Biochemist: How does a binder grip a helical surface crowded with carboxylates and histidines, when burying such groups means stripping away their water? That is the problem an 82-residue minibinder faces on this bacterial DUF47 domain-containing protein.

The target: MVQFRSFSRSKKFFEMFSEAARNVHQGAKALDQMLHDFRGSADQWRAVEEYEHEGDKITHRIIQTLHQSSMTPGDREDIHKLAATLDDVLDLIEGAAFRMAMYKVAQPTPDAIRLAAVIVRCTEQIVLGVSALPDVDRIQPHCIEINRLENEADEISRAAIAALFTREAAPLDVIKWKEIYETMETATDRGEDVANLLEEIVLKRS

The starting binder: SLDDLADLSDEEFRARSKVEMRAIRERWRAETAPQRAFLKANVPPNFALSLEQRRAIFQGFQENPELYAGLTPDEVLEKLAQ

Modelled complex:
Amino acid sequence: MVQFRSFSRSKKFFEMFSEAARNVHQGAKALDQMLHDFRGSADQWRAVEEYEHEGDKITHRIIQTLHQSSMTPGDREDIHKLAATLDDVLDLIEGAAFRMAMYKVAQPTPDAIRLAAVIVRCTEQIVLGVSALPDVDRIQPHCIEINRLENEADEISRAAIAALFTREAAPLDVIKWKEIYETMETATDRGEDVANLLEEIVLKRS
Amino acid sequence: SLDDLADLSDEEFRARSKVEMRAIRERWRAETAPQRAFLKANVPPNFALSLEQRRAIFQGFQENPELYAGLTPDEVLEKLAQ
Repeated sequence: MVQFRSFSRSKKFFEMFSEAARNVHQGAKALDQMLHDFRGSADQWRAVEEYEHEGDKITHRIIQTLHQSSMTPGDREDIHKLAATLDDVLDLIEGAAFRMAMYKVAQPTPDAIRLAAVIVRCTEQIVLGVSALPDVDRIQPHCIEINRLENEADEISRAAIAALFTREAAPLDVIKWKEIYETMETATDRGEDVANLLEEIVLKRS
Repeated sequence: SLDDLADLSDEEFRARSKVEMRAIRERWRAETAPQRAFLKANVPPNFALSLEQRRAIFQGFQENPELYAGLTPDEVLEKLAQ
């Protein structure tokens, strides 16, 4: 008789997801560092891309481990969702770094610097929320803060985009900065998806 | 499925997994869109729902989304408490 293990009780998966979340946070810090010592070079973008690449390796290990384990269909689905959602946050962080390097922007704007700081705080809360699995009472404060940070990023990005049109910035700069701001805000929106998913995972088991 | 990619090399996994992961995210977001839209429109950012309340909202919307159309957060929570 095969004994199924709950995802919420598996220390191995908690450790791998904590590793994945810490890697996302490191990617966010690399983006923030790029903006504070900005040269717009391919090597600054590649520093962020390396974390995205490492994230893919961590995800692959999670899926290999899952393939070899006896989990319920519901637990498999939750592991897939969490892996895919963490991957998306990091992909968007890397996408922001890519655009800043490849679109030949001269300097980061004050709003881009503020958005990067929000992303660092958001991904820090993701690490804390993932590390608290499966304890709902420890997870919930971090999910609340992630939601607040996403609202902050939405406000910053919307105001920054509106300012591009109000001051009638050159059309190419409008295209570049609108796309960069939207990518950065979307990263926090996907961070909010991680928070919602963490809550869904613990609710199923409570 | 993402599980079908388990035995690939890291390089092949990286190349092929993004499509599978996007499909998973898009399906989950579509399935939860009414609940997420309700919470965003009706629950203030600084307001924390209990796990029981949040569970009831997600289950209620999944089963009978039309029952909650047009209700305020307080009305939904009262209805779910019944």

Structural biologist: Every structure and effect on binding here is computed rather than measured. Each design mutates the baseline, meaning the best binder so far.

Biochemist: How does binding shift, if at all, with Leu2 to Thr and Leu51 to Val?

Structural biologist: Predicted binding shifts sharply downward. Leu2 rests against target Ile63 and His80, and Leu51 against target Val136. Shorter side chains may not reach, but the mutant has no reliable pose to check.

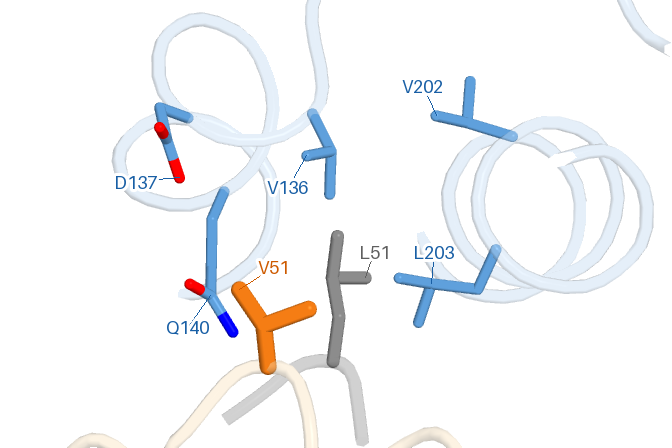
Leu51 to Val near target Val136 and Gln140, with the old side chain gray, the new orange and target residues blue. Here and below, any dashes link polar atoms that lie close in one sampled model; the text follows the consensus of the predictions, so the two can differ.

Biochemist: Say what Phe13 to Thr with Arg14 to Leu does.

Structural biologist: It greatly loosens the modelled interaction. In the binder's second helix, Phe13 covers target Thr59, His60 and Ile63, while Arg14 pairs with target Glu52 and Asp56. Losing ring and charge together is a plausible cause, though the mutant's placement is uncertain.

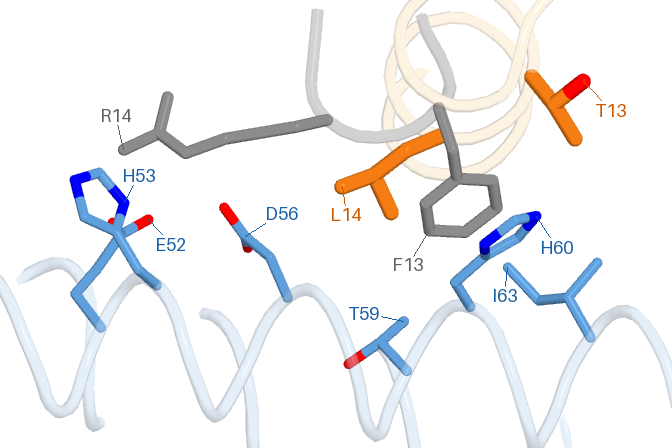
Phe13 to Thr and Arg14 to Leu beside target Glu52, Asp56, His60 and Ile63.

Biochemist: True or false: Arg25 to Met with Arg55 to Pro would impair recognition?

Structural biologist: True, predicted recognition suffers badly, and no dependable pose emerges. Arg25 forms salt bridges with target Asp87 and Asp88, which methionine cannot do. Arg55 lies against target Leu203, and proline there may distort the binder's third helix.

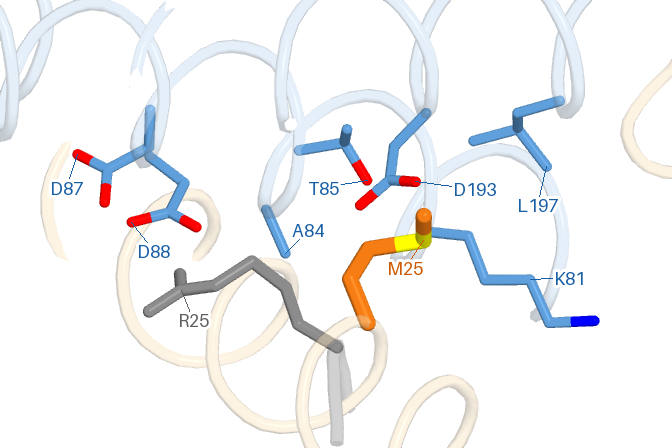
Arg25 to Met, overlaid on the baseline pose, near target Ala84, Asp87 and Asp88.

Biochemist: If we introduce Asp3 to Glu and Gln35 to Trp, should we expect improvement?

Structural biologist: Yes, improvement is expected, and both enter the baseline. The longer Glu3 keeps the links to target Arg76 and His80 and also reaches Leu66 and His67. Trp35 meets target Leu203, where glutamine has no stable partner. Either mutation could be responsible.

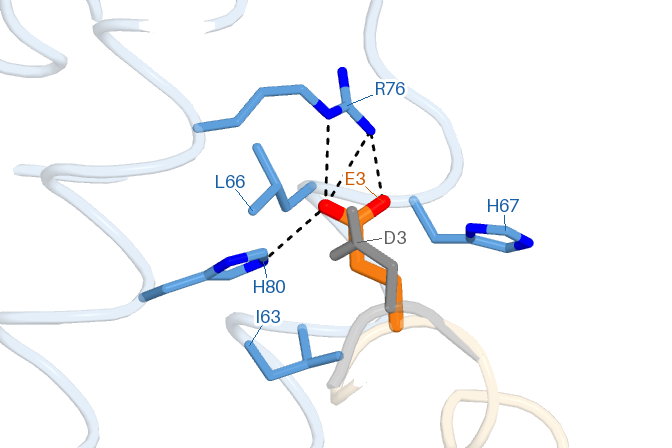
Asp3 to Glu among target Leu66, His67, Arg76 and His80.

Biochemist: Does binding shift with Ser9 to Pro and Phe47 to Tyr?

Structural biologist: It shifts upward in the prediction, so both are kept. Unlike phenylalanine, Tyr47 settles against target Gln140 and Ile144 and hydrogen-bonds to Glu199. Pro9, like serine, only grazes target His60, though it might stiffen its loop.

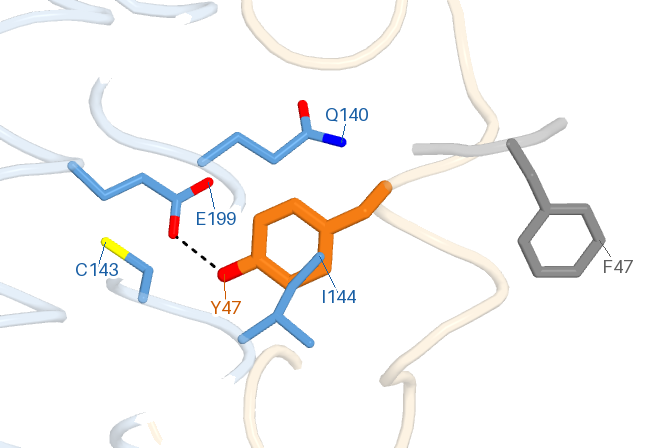
Phe47 to Tyr, overlaid in the new pose, near target Gln140, Ile144 and Glu199.

Biochemist: What do Val43 to Ile and Arg54 to Gly do to the interaction?

Structural biologist: They loosen it severely in the model. Glycine surrenders Arg54's salt bridge to target Glu199 and hydrogen bond to Gln140, and may weaken the third helix. Ile43, although larger, loses valine's contact with target Ile144.

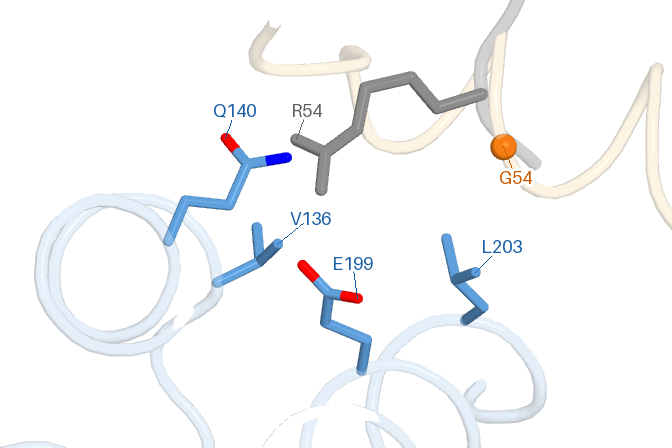
Arg54 to Gly near target Gln140, Glu199 and Leu203.

Biochemist: True or false: Lys18 to Thr with Arg54 to Phe would impair recognition?

Structural biologist: True, the predicted loss is large, with no trustworthy pose. Lys18 sits among target Glu52, Asp56, Asp87 and Asp91, and Arg54 pairs with target Glu199. Neutral replacements presumably leave those acids uncompensated.

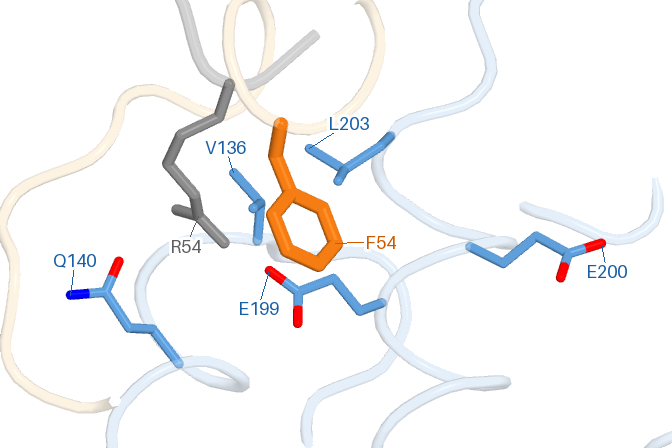
Arg54 to Phe, overlaid on the baseline pose, near target Gln140 and Glu199.

Biochemist: Should Phe13 to Tyr with Tyr47 to Ile improve the binder?

Structural biologist: No, expect a steep decline. Tyr13 keeps target His60 but loses Thr59 and Ile63, perhaps because its hydroxyl fits poorly. Ile47 holds none of tyrosine's contacts with target Gln140, Ile144 and Glu199.

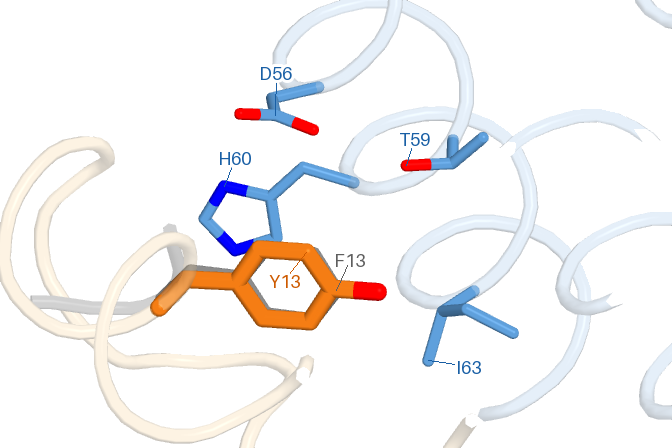
Phe13 to Tyr beside target Thr59, His60 and Ile63.

Biochemist: Which way, if any, does binding move with Glu3 to Lys and Arg54 to Lys?

Structural biologist: Far downward, by prediction. Lys3 cannot pair with target Arg76 as glutamate does, and only leans on His67. Lys54 preserves the salt bridge to target Glu199 but drops the hydrogen bond to Gln140.

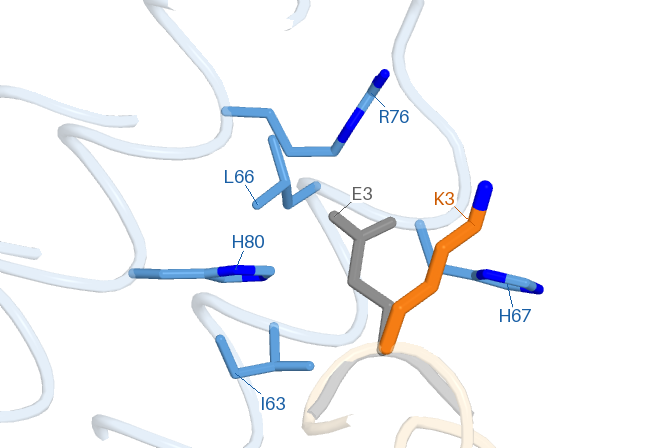
Glu3 to Lys near target His67, Arg76 and His80.

Biochemist: Say what Leu8 to Tyr with Phe58 to Tyr does.

Structural biologist: Nothing notable; the modelled interaction holds, and the baseline stays. Binder position 8 bonds to target His60 through its backbone with either side chain. Tyr58 still lies against target Glu200, Leu203 and Lys204, and its added hydrogen bond to Glu200 may merely repay the cost of displacing water.

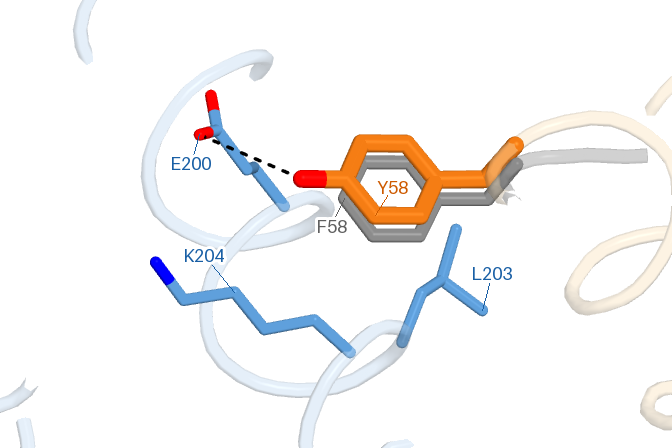
Phe58 to Tyr beside target Glu200, Leu203 and Lys204.

Biochemist: True or false: Arg14 to Glu with Gln59 to Glu would impair recognition?

Structural biologist: True, computed recognition weakens. Arg14's salt bridges to target Glu52 and Asp56 give way to a carboxylate beside Asp56, a likely repulsion. Binder position 59 has no steady contact either way.

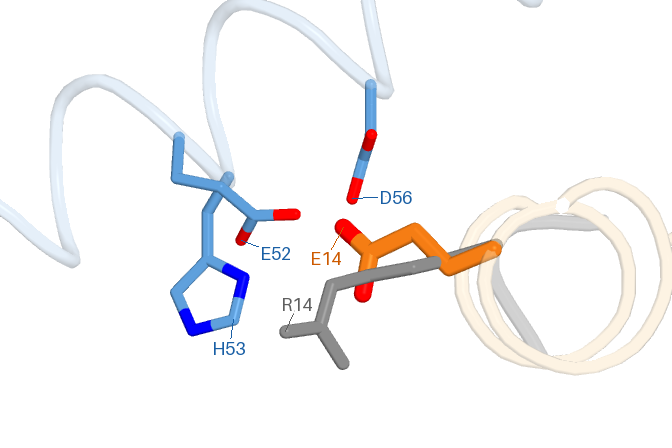
Arg14 to Glu near target Glu52, His53 and Asp56.

Biochemist: Would Leu5 to Phe with Phe58 to Ala bring improvement?

Structural biologist: No, a large decline is expected. Alanine cannot span target Glu200, Leu203 and Lys204 as the ring does, and binder Trp35 and Leu39 lose contacts too. Binder position 5 just brushes target His60 in both designs.

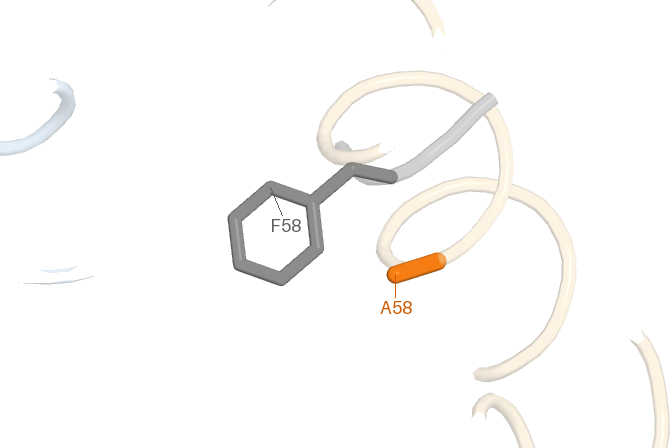
Phe58 to Ala, overlaid in the new pose, with no target residue near enough to draw.

Biochemist: How does binding respond to Leu2 to Tyr and Arg14 to Met?

Structural biologist: Predicted binding falls steeply, and the pose moves. Tyr2 trades target Ile63 for His67 and His80, while binder Glu3 loses its hold on target Leu66 and His67. Met14 gives up arginine's salt bridges and rests on target Thr59 and His60.

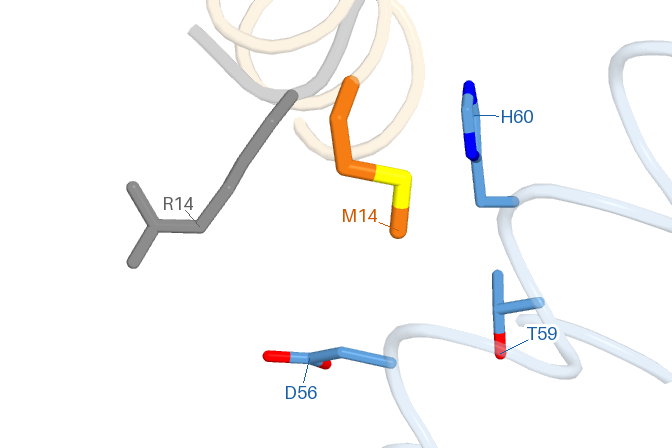
Arg14 to Met, overlaid in the new pose, near target Asp56, Thr59 and His60.

Biochemist: Tell me what Val43 to Ala with Asn46 to His does.

Structural biologist: It tightens the modelled interaction, and both join the baseline. His46 hydrogen-bonds to target Glu199, which asparagine hardly reaches, and binder position 43 switches from target Ile144 to Asn147. Binder Tyr47 loses its hydrogen bonds but gains target Cys143, so the benefit may lie in the overall repacking.

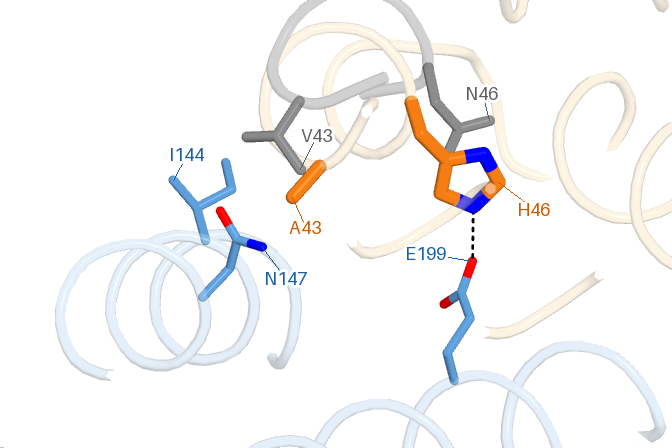
Val43 to Ala and Asn46 to His near target Ile144, Asn147 and Glu199.

Biochemist: True or false: Ile24 to Glu with Arg55 to Asp would impair recognition?

Structural biologist: True, according to the prediction. Glu24 gains a hydrogen bond to target His80 but loses isoleucine's packing against Lys81 and Ala84. The short Asp55 forfeits arginine's hydrogen bonds to the target backbone at Leu203 and Arg205.

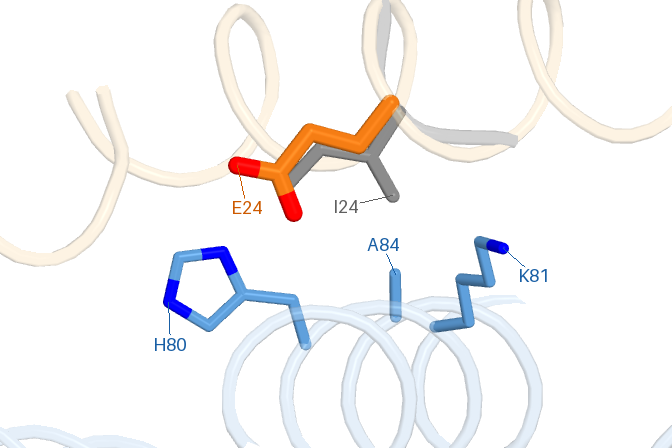
Ile24 to Glu beside target His80, Lys81 and Ala84.

Biochemist: With Lys18 to Gln and His46 to Phe, should we expect improvement?

Structural biologist: No, expect a decline. Neutral Gln18 disengages from the target's acid cluster around Asp56 and Asp87. Phe46 has no ring nitrogen to bond with target Glu199 and merely skims Leu203.

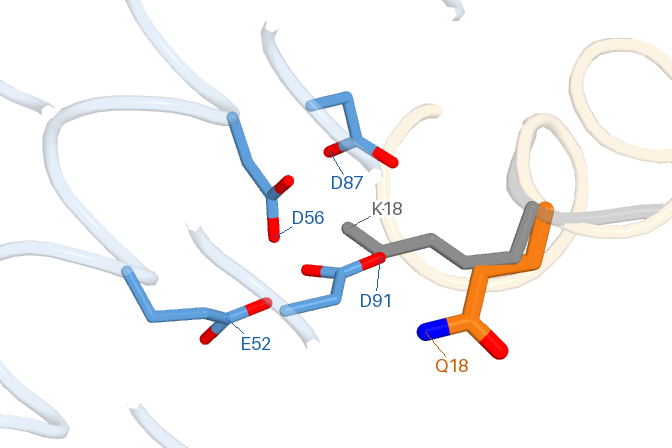
Lys18 to Gln near target Glu52, Asp56, Asp87 and Asp91.

Biochemist: How does binding shift with Leu39 to Ser and Lys40 to Arg?

Structural biologist: It shifts downward in the model. Ser39 largely loses leucine's contact with target Asn196. Arg40 retains the salt bridges to target Glu150 and Glu192 but not the hydrogen bonds to Asn147 and Asn151. The baseline stays.

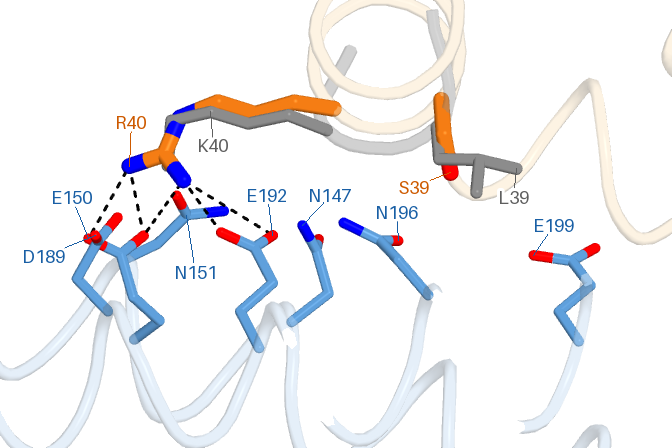
Leu39 to Ser and Lys40 to Arg near target Glu150, Asn151, Glu192 and Asn196.

Biochemist: Which design is best overall?

Structural biologist: The one combining Asp3 to Glu, Ser9 to Pro, Gln35 to Trp, Val43 to Ala, Asn46 to His and Phe47 to Tyr. Its predicted binding is far better than the starting binder's, with a confidently modelled interface.

Its sequence: SLEDLADLPDEEFRARSKVEMRAIRERWRAETAPWRAFLKANAPPHYALSLEQRRAIFQGFQENPELYAGLTPDEVLEKLAQ

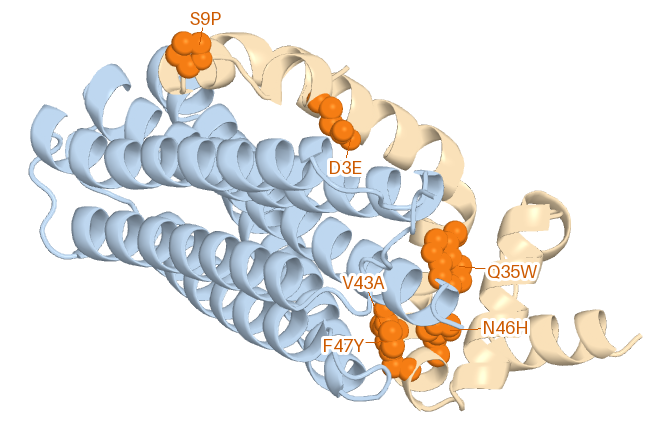
The whole final complex, target pale blue and binder pale orange, with mutated side chains as orange spheres.

Biochemist: So what does this target want from a binder?

Structural biologist: The mutations come in pairs, so individual roles are inferred. The predictions favor positive binder residues facing the target's acids, at Arg14, Lys18, Arg25, Lys40 and Arg54, but an acid, Glu3, opposite target Arg76. They favor hydrogen-bond donors at binder His46 and Arg55, aromatic packing from Phe13, Trp35, Tyr47, the untested Trp28 and either Phe or Tyr at 58, and aliphatic contacts from Leu2, Ile24, Leu39 and a small Ala43. They disfavor neutralizing or reversing those charges, stripping away the rings, making the packing residues polar, and putting glycine or proline at the third helix's contact positions.